Student: The target is a bacterial GIY-YIG nuclease family protein: MTYFVYVLRSERDGRCYTGITDNPERRLRQHNKGNSATPSTKNRGPFVLMHKERVANRCIARKREKYLKSGIGREFLKKKYAPL
The starting minibinder is: SEYLKDDPTEMFNALEDKHGLLGGIRAYEAEIERLRKAGDTEAYEIAKKVFEKLKPEAEAEMQ

Backbone model:
Amino acid sequence: MTYFVYVLRSERDGRCYTGITDNPERRLRQHNKGNSATPSTKNRGPFVLMHKERVANRCIARKREKYLKSGIGREFLKKKYAPL
Amino acid sequence: SEYLKDDPTEMFNALEDKHGLLGGIRAYEAEIERLRKAGDTEAYEIAKKVFEKLKPEAEAEMQ
Repeated sequence: MTYFVYVLRSERDGRCYTGITDNPERRLRQHNKGNSATPSTKNRGPFVLMHKERVANRCIARKREKYLKSGIGREFLKKKYAPL
Repeated sequence: SEYLKDDPTEMFNALEDKHGLLGGIRAYEAEIERLRKAGDTEAYEIAKKVFEKLKPEAEAEMQ
């Protein structure tokens, strides 16, 4: 099974959502169309796909997801995607 | 449930977060059985198909 760890940013509130999927673009479309039942993204659209990483397996994906949700992971994302 | 139909992998990950890896497997199996008993055939078939892929991967993580 193909794994991506992905991060969406809400254009409504500027906050991020991190998840795991086989298709980040499909999940982005679902969140933006309101077709997602995901509680933490409800009524927070529209979203942009800020970050995606292909990973080798579920174990790596779960570890990476937890990192990107952590304070250190949030700082990594700010540094990578901040304007200069 | 609609959450399971929408993203069964995300639901399993949430169950793992709540119950640990083995507990998450057992909770997902319990949800499959609940759907079967309730007659929600669409959700049952989706959950069963996805779990056939997820269970071996999750069990390998316990090695």
Where do they meet?

Tutor: The structures and outcomes here are all computed, with no experimental measurement. The site is rich in arginine. On binder helix 1, D6, D7 and E10 form salt bridges with target R27, while N13, E16 and D17 meet the patch around target R58 and R62. On binder helix 3, E57 contacts target Y3, and E61 reaches target R58 and C59. Each trial makes replacements in the current lead, initially this starting binder.

Student: Would you expect D6E/D17V to help the binder engage the target?

Tutor: No, it should hinder engagement. Binder D6 pairs with target R27 and hydrogen bonds to target S36 and the A37 backbone, while binder D17 pairs with target R62. The variant cannot be placed reliably. Glutamate may be too long for the first network, and valine cannot form a salt bridge.

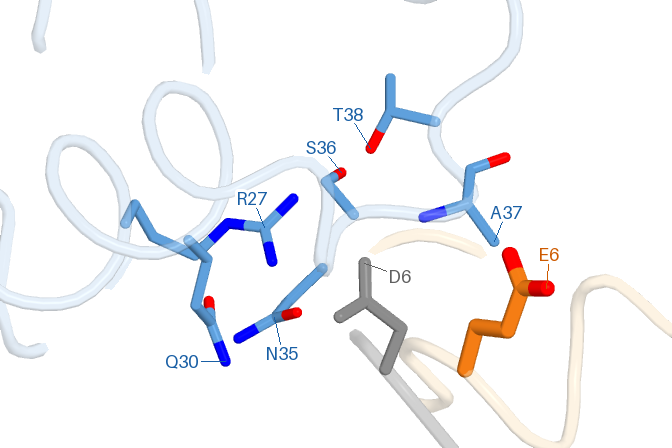
D6E laid onto the earlier pose near target R27, S36 and A37, with the old side chain gray, the new one orange and target residues blue. These views use one predicted model apiece and draw its polar contacts as dashes; the description keeps to bonds found in a majority of the models.

Student: How does Y3F/N13E/E16K/E61D change affinity?

Tutor: It probably lowers it, and no dependable pose emerges. Binder E16 bridges target R58 and R62, so lysine there could be repelled. The contacts of binder N13 and E61 with target R58 may suffer too, whereas the binder's own Y3 only grazes the target.

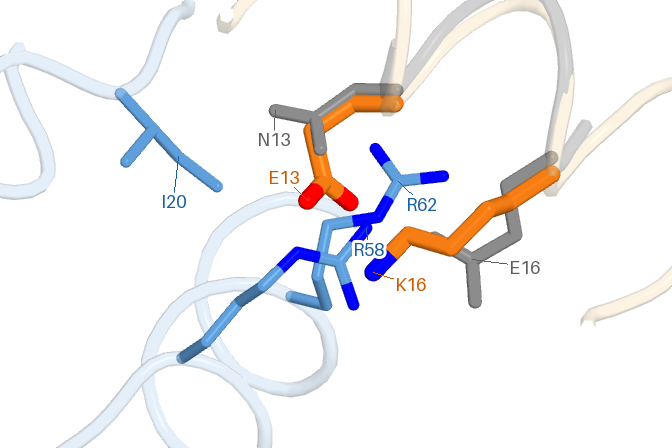
N13E and E16K laid onto the earlier pose, beside target R58 and R62.

Student: Explain what D6A/E10L/L54Q/E61K does to binding.

Tutor: It is predicted to impair binding, leaving the placement uncertain. Binder L54 has little contact to lose, but two acids facing target R27 disappear, and one facing target R58 turns positive. Lost charge pairing is a plausible cause.

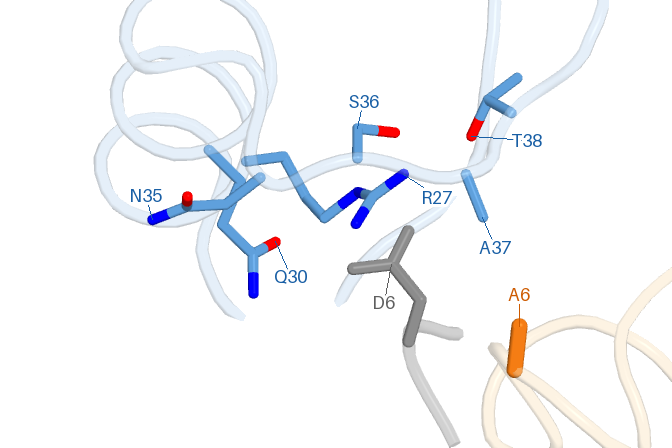
D6A laid onto the earlier pose, near target R27, S36 and A37.

Student: In what direction, if any, would F12E/L21Y move binding?

Tutor: Downward, by prediction, so the starting design remains the current lead. Binder F12 rests against target R58, which binder L21 brushes from helix 2. An acid near arginine sounds attractive, but without a trustworthy pose the contacts cannot explain this result.

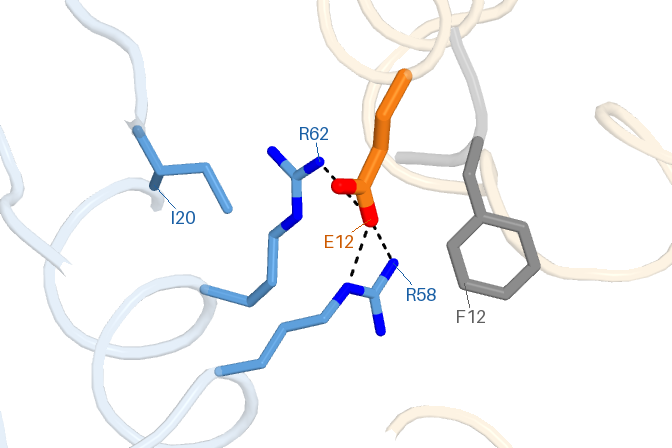
F12E with target I20, R58 and R62.

Student: After T9L/L54Q, does binding go down?

Tutor: No, predicted binding rises greatly, and this becomes the current lead. Binder T9 only grazes target M1, whereas leucine packs against target Y3, I20 and T21. On helix 3, glutamine turns the faint contacts of binder L54 into hydrogen bonds with target Y3 and R58. Nonpolar packing and polar bonding may both contribute, apparently outweighing losses such as binder F12's packing against target R58.

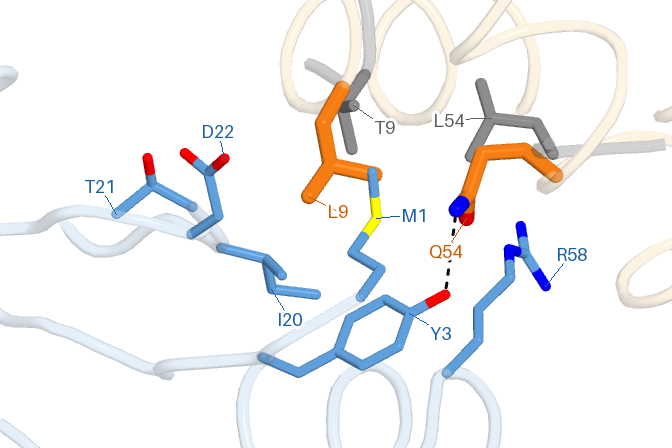
T9L and L54Q with target Y3, I20, T21 and R58.

Student: Would you expect E16V/Q54L to help engagement?

Tutor: No, it should hinder it severely. Binder position 16 loses its salt bridges with target R58 and R62, and position 54 loses its hydrogen bonds to target Y3 and R58. Both nonpolar substitutes make only glancing contact, suggesting that this patch needs polar partners.

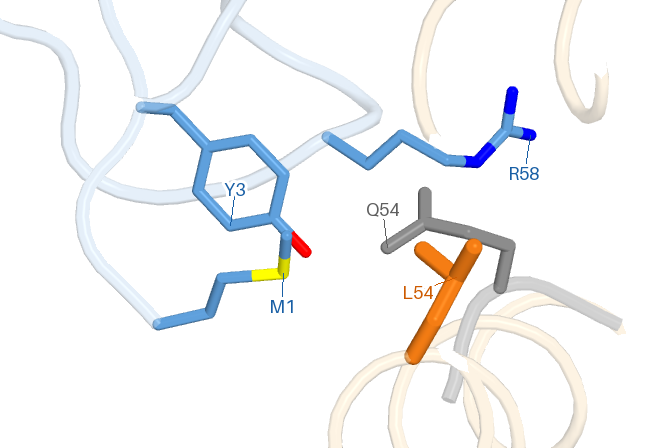
Q54L with target M1, Y3 and R58.

Student: How does D7T/Q54Y change affinity?

Tutor: It probably lowers it sharply, with no reliable pose. In the current lead, D7 pairs with target R26 and R27 and hydrogen bonds to target T21. Threonine lacks that charge, and tyrosine may be too bulky to reproduce the hydrogen bonds of binder Q54.

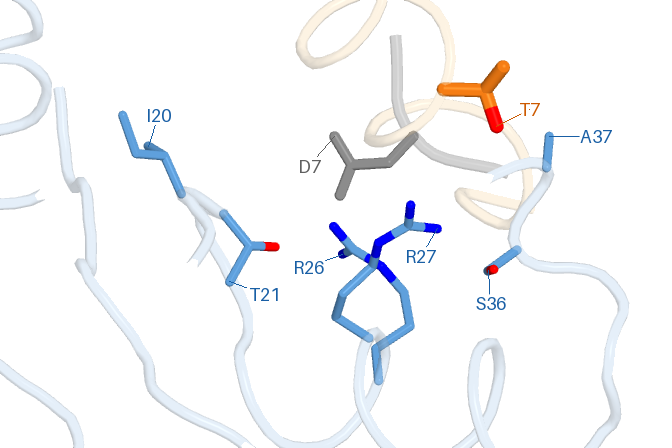
D7T with target T21, R26 and R27.

Student: Explain what L9V/Y28F does to binding.

Tutor: It is expected to impair it. Valine still contacts target Y3, I20 and T21, and binder position 28, on helix 2, has no lasting contact either way. The shorter side chain may fill the patch less well, and binder Y3 loses its packing against target T38 and P39, but the cause is unclear.

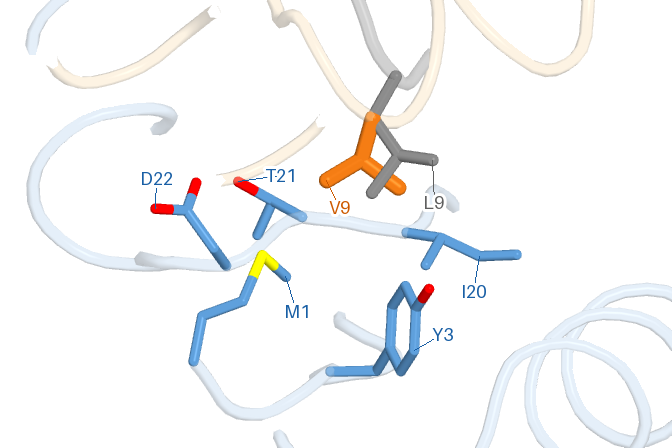
L9V with target Y3, I20 and T21.

Student: In what direction, if any, would E10I/E61D move binding?

Tutor: Steeply downward, in the prediction, with no settled placement. Binder E10 hydrogen bonds to target Y6 and Y17 and forms a salt bridge with target R27, none of which an isoleucine side chain can do. Aspartate keeps the charge of binder E61 but may fall short of target R58 and the C59 backbone.

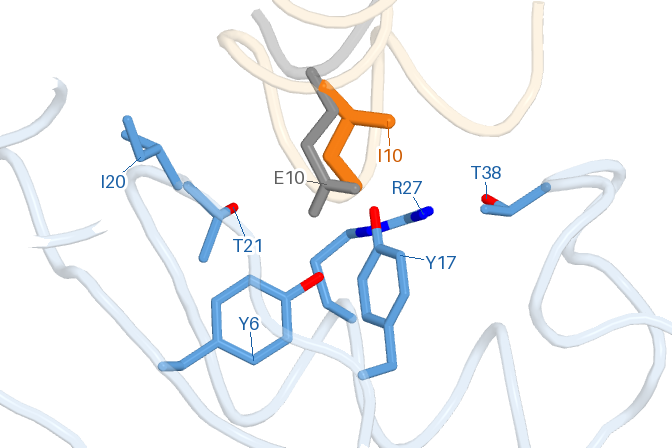
E10I laid onto the earlier pose, near target Y6, Y17 and R27.

Student: After L9K/A58S, does binding go down?

Tutor: Yes, it is predicted to fall. Lysine gives up leucine's packing against target Y3, I20 and T21, and the binder shifts. A charge probably suits that largely nonpolar patch poorly. Binder position 58 just skims target R58 as either alanine or serine.

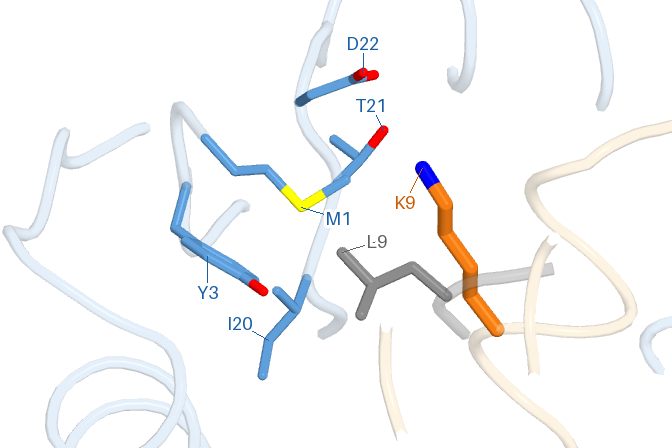
L9K with target Y3, I20, T21 and D22.

Student: Would you expect L4S/A58V to help engagement?

Tutor: Yes, it should help, and both replacements join the current lead. In the binder's opening loop, serine hydrogen bonds to target Q30, where leucine has no stable contact. On helix 3, valine packs against target R58, which alanine scarcely reaches. Binder K5 also gains a salt bridge with target D22, so several changes could share the credit.

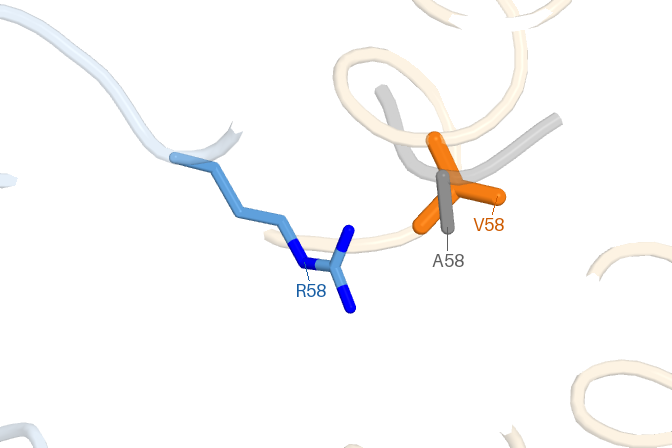
Binder A58V beside target R58.

Student: How does S4Q/E61D change affinity?

Tutor: It probably lowers it a great deal, and the pose becomes uncertain. Glutamine may not reproduce serine's bond to target Q30, and shortening binder E61 could strain its salt bridge with target R58. Every variant containing E61D so far fares worse, though always with other replacements present.

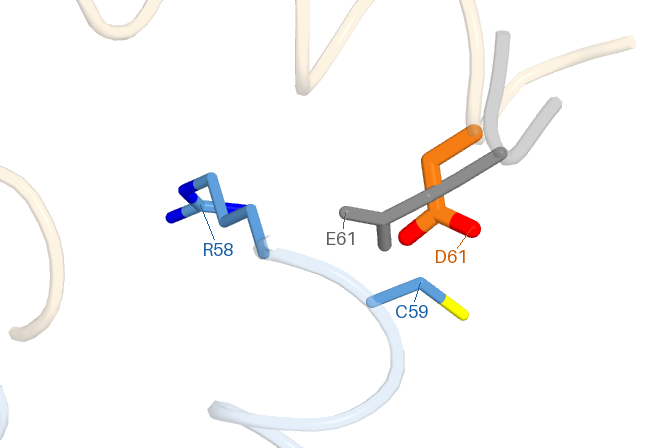
E61D with target R58 and C59.

Student: Explain what E2K/Y28F does to binding.

Tutor: It strongly impairs modelled binding. Neither binder position holds a contact with the target before or after, so direct contacts give no explanation. Elsewhere, binder S4, K5 and D6 lose their respective links to target Q30, D22 and T21, which may reflect an indirect disturbance.

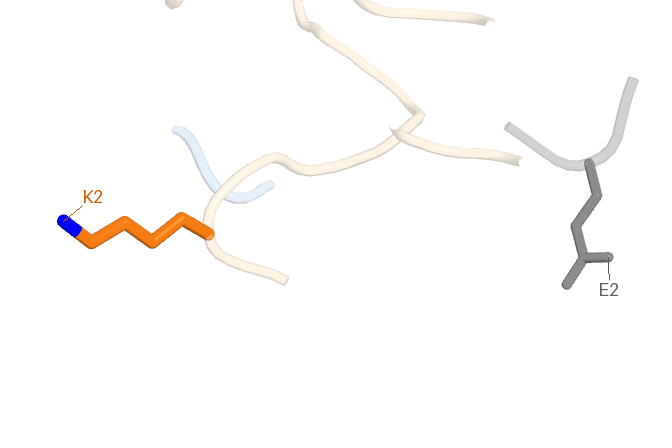
E2K, with the old binder laid onto the new pose and no target residue close enough to draw.

Student: In what direction, if any, would F12N/N13D move binding?

Tutor: Far downward, by prediction, without a credible pose. Binder N13 hydrogen bonds to target R58 and lies against target R62, and aspartate might alter that arrangement despite its favorable charge. Binder F12 hardly meets the target in the current lead, but asparagine there could make helix 1 less stable.

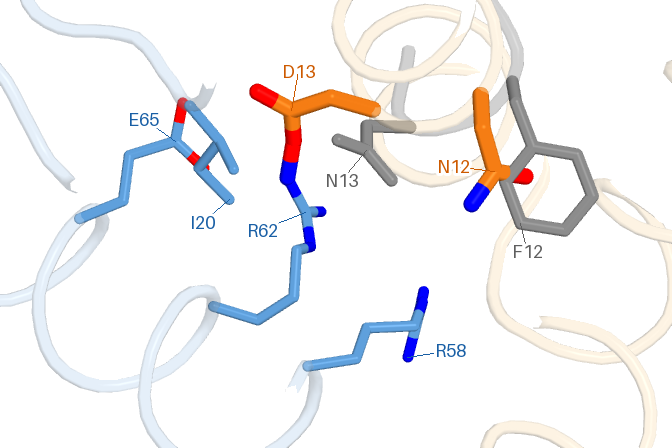
F12N and N13D with target R58, R62 and E65.

Student: After E10R/D17Y, does binding go down?

Tutor: Yes, computed binding drops heavily, and the variant has no convincing placement. Binder E10 pairs with target R27, so arginine there would bring like charges together. Tyrosine also removes the acid with which binder D17 bridges target R62 and K66. Either could be costly.

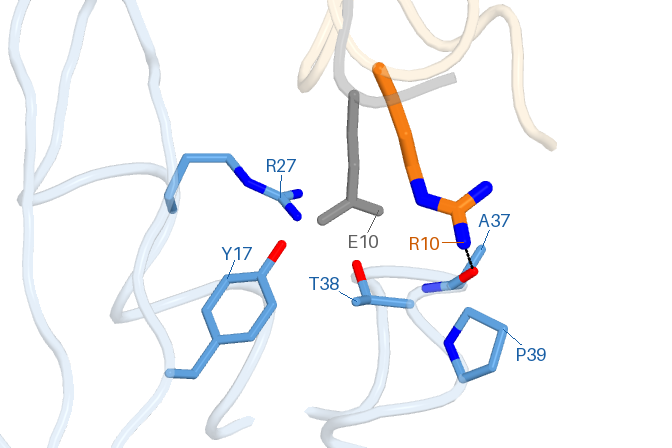
E10R with target Y17, R27 and T38.

Student: Would you expect E2K/P8A/I46A/A47M to help engagement?

Tutor: Yes, it should help, and all four enter the current lead. The contacts do not explain why: binder K2 merely brushes target N35, positions 8, 46 and 47 have no persistent contact before or after, and binder S4 loses its hydrogen bond to target Q30. Replacing proline might steady helix 1, but that is conjecture. E2K also appears in a losing trial, so it earns no separate credit.

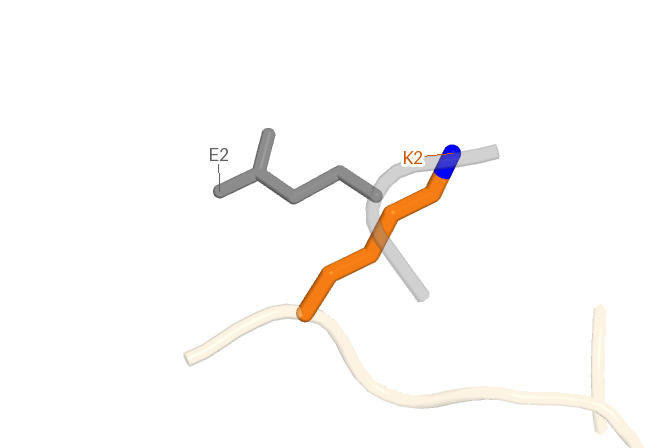
E2K, with the old binder overlaid on the new pose and no target residue within drawing range.

Student: How does L9I/L21E/M47A/Q54L change affinity?

Tutor: It probably lowers it substantially. Isoleucine only grazes target I20, where leucine packs, and binder position 54 again loses its hydrogen bonds to target Y3 and R58. These seem likelier causes than binder positions 21 and 47, which have little or no contact to lose.

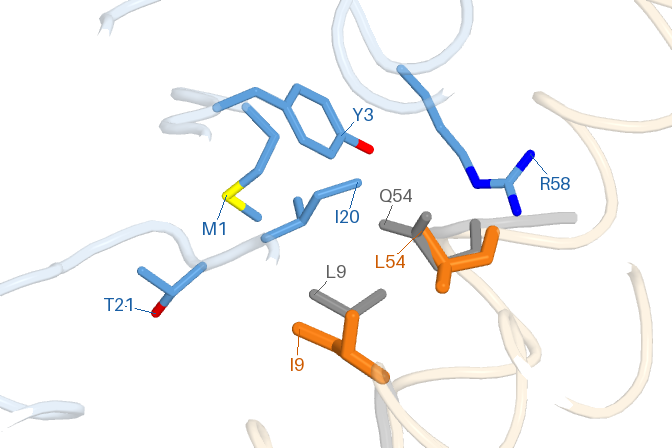
L9I and Q54L with target Y3, I20 and R58.

Student: Explain what S4L/N13D/E16V/K49R does to binding.

Tutor: It is predicted to impair binding greatly. Binder L4 packs against target Q30, which serine now only skims, and binder D13 gains salt bridges with target R58 and R62. However, valine forfeits the bridges of binder E16 to those same arginines, and binder V58 loses its packing. Position 49 makes no regular contact either way. An acid at 13 may be a poor substitute for one at 16.

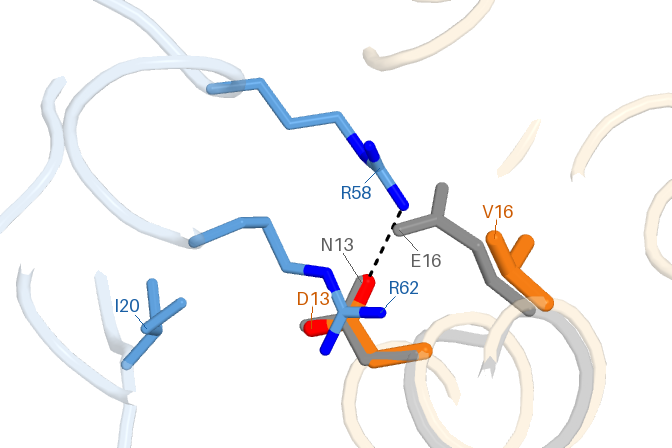
N13D and E16V with target R58 and R62.

Student: Which design comes out best overall?

Tutor: The one carrying E2K/L4S/P8A/T9L/I46A/A47M/L54Q/A58V. Its predicted binding is far better than the starting design's, and its interface is modelled with confidence. Its sequence is: SKYSKDDALEMFNALEDKHGLLGGIRAYEAEIERLRKAGDTEAYEAMKKVFEKQKPEVEAEMQ

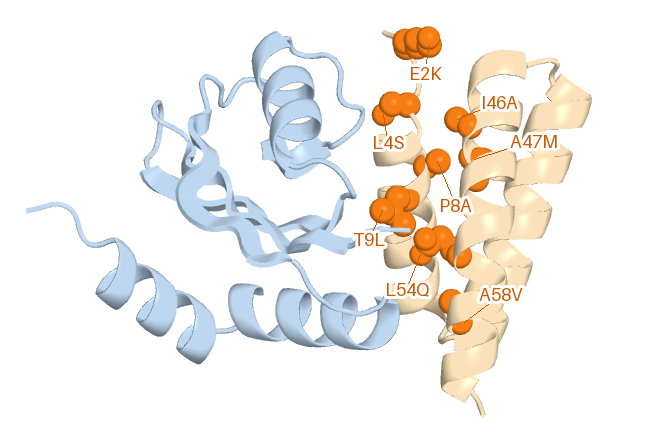
The final complex, with the target pale blue, the binder pale orange and side chains that differ from the start as orange spheres.

Student: What does this target want from a binder?

Tutor: The predictions favor an acidic face on helix 1: binder D6, D7 and E10 toward target R26 and R27, and binder E16 and D17 toward target R58, R62 and K66. Between them, they favor a neutral asparagine at binder position 13 and leucine at 9 against target I20. On helix 3, they favor glutamine at 54 to hydrogen bond with target Y3 and R58, glutamate at 57 against target Y3, and valine at 58 and glutamate at 61 against target R58.

They disfavor variants that remove or reverse those acidic charges, shorten binder E61, put aspartate at 13, trade binder Q54 for leucine or tyrosine, or swap binder L9 for lysine, valine or isoleucine. Since every trial combines replacements, each preference is an inference, but side-chain length and shape appear to matter alongside charge.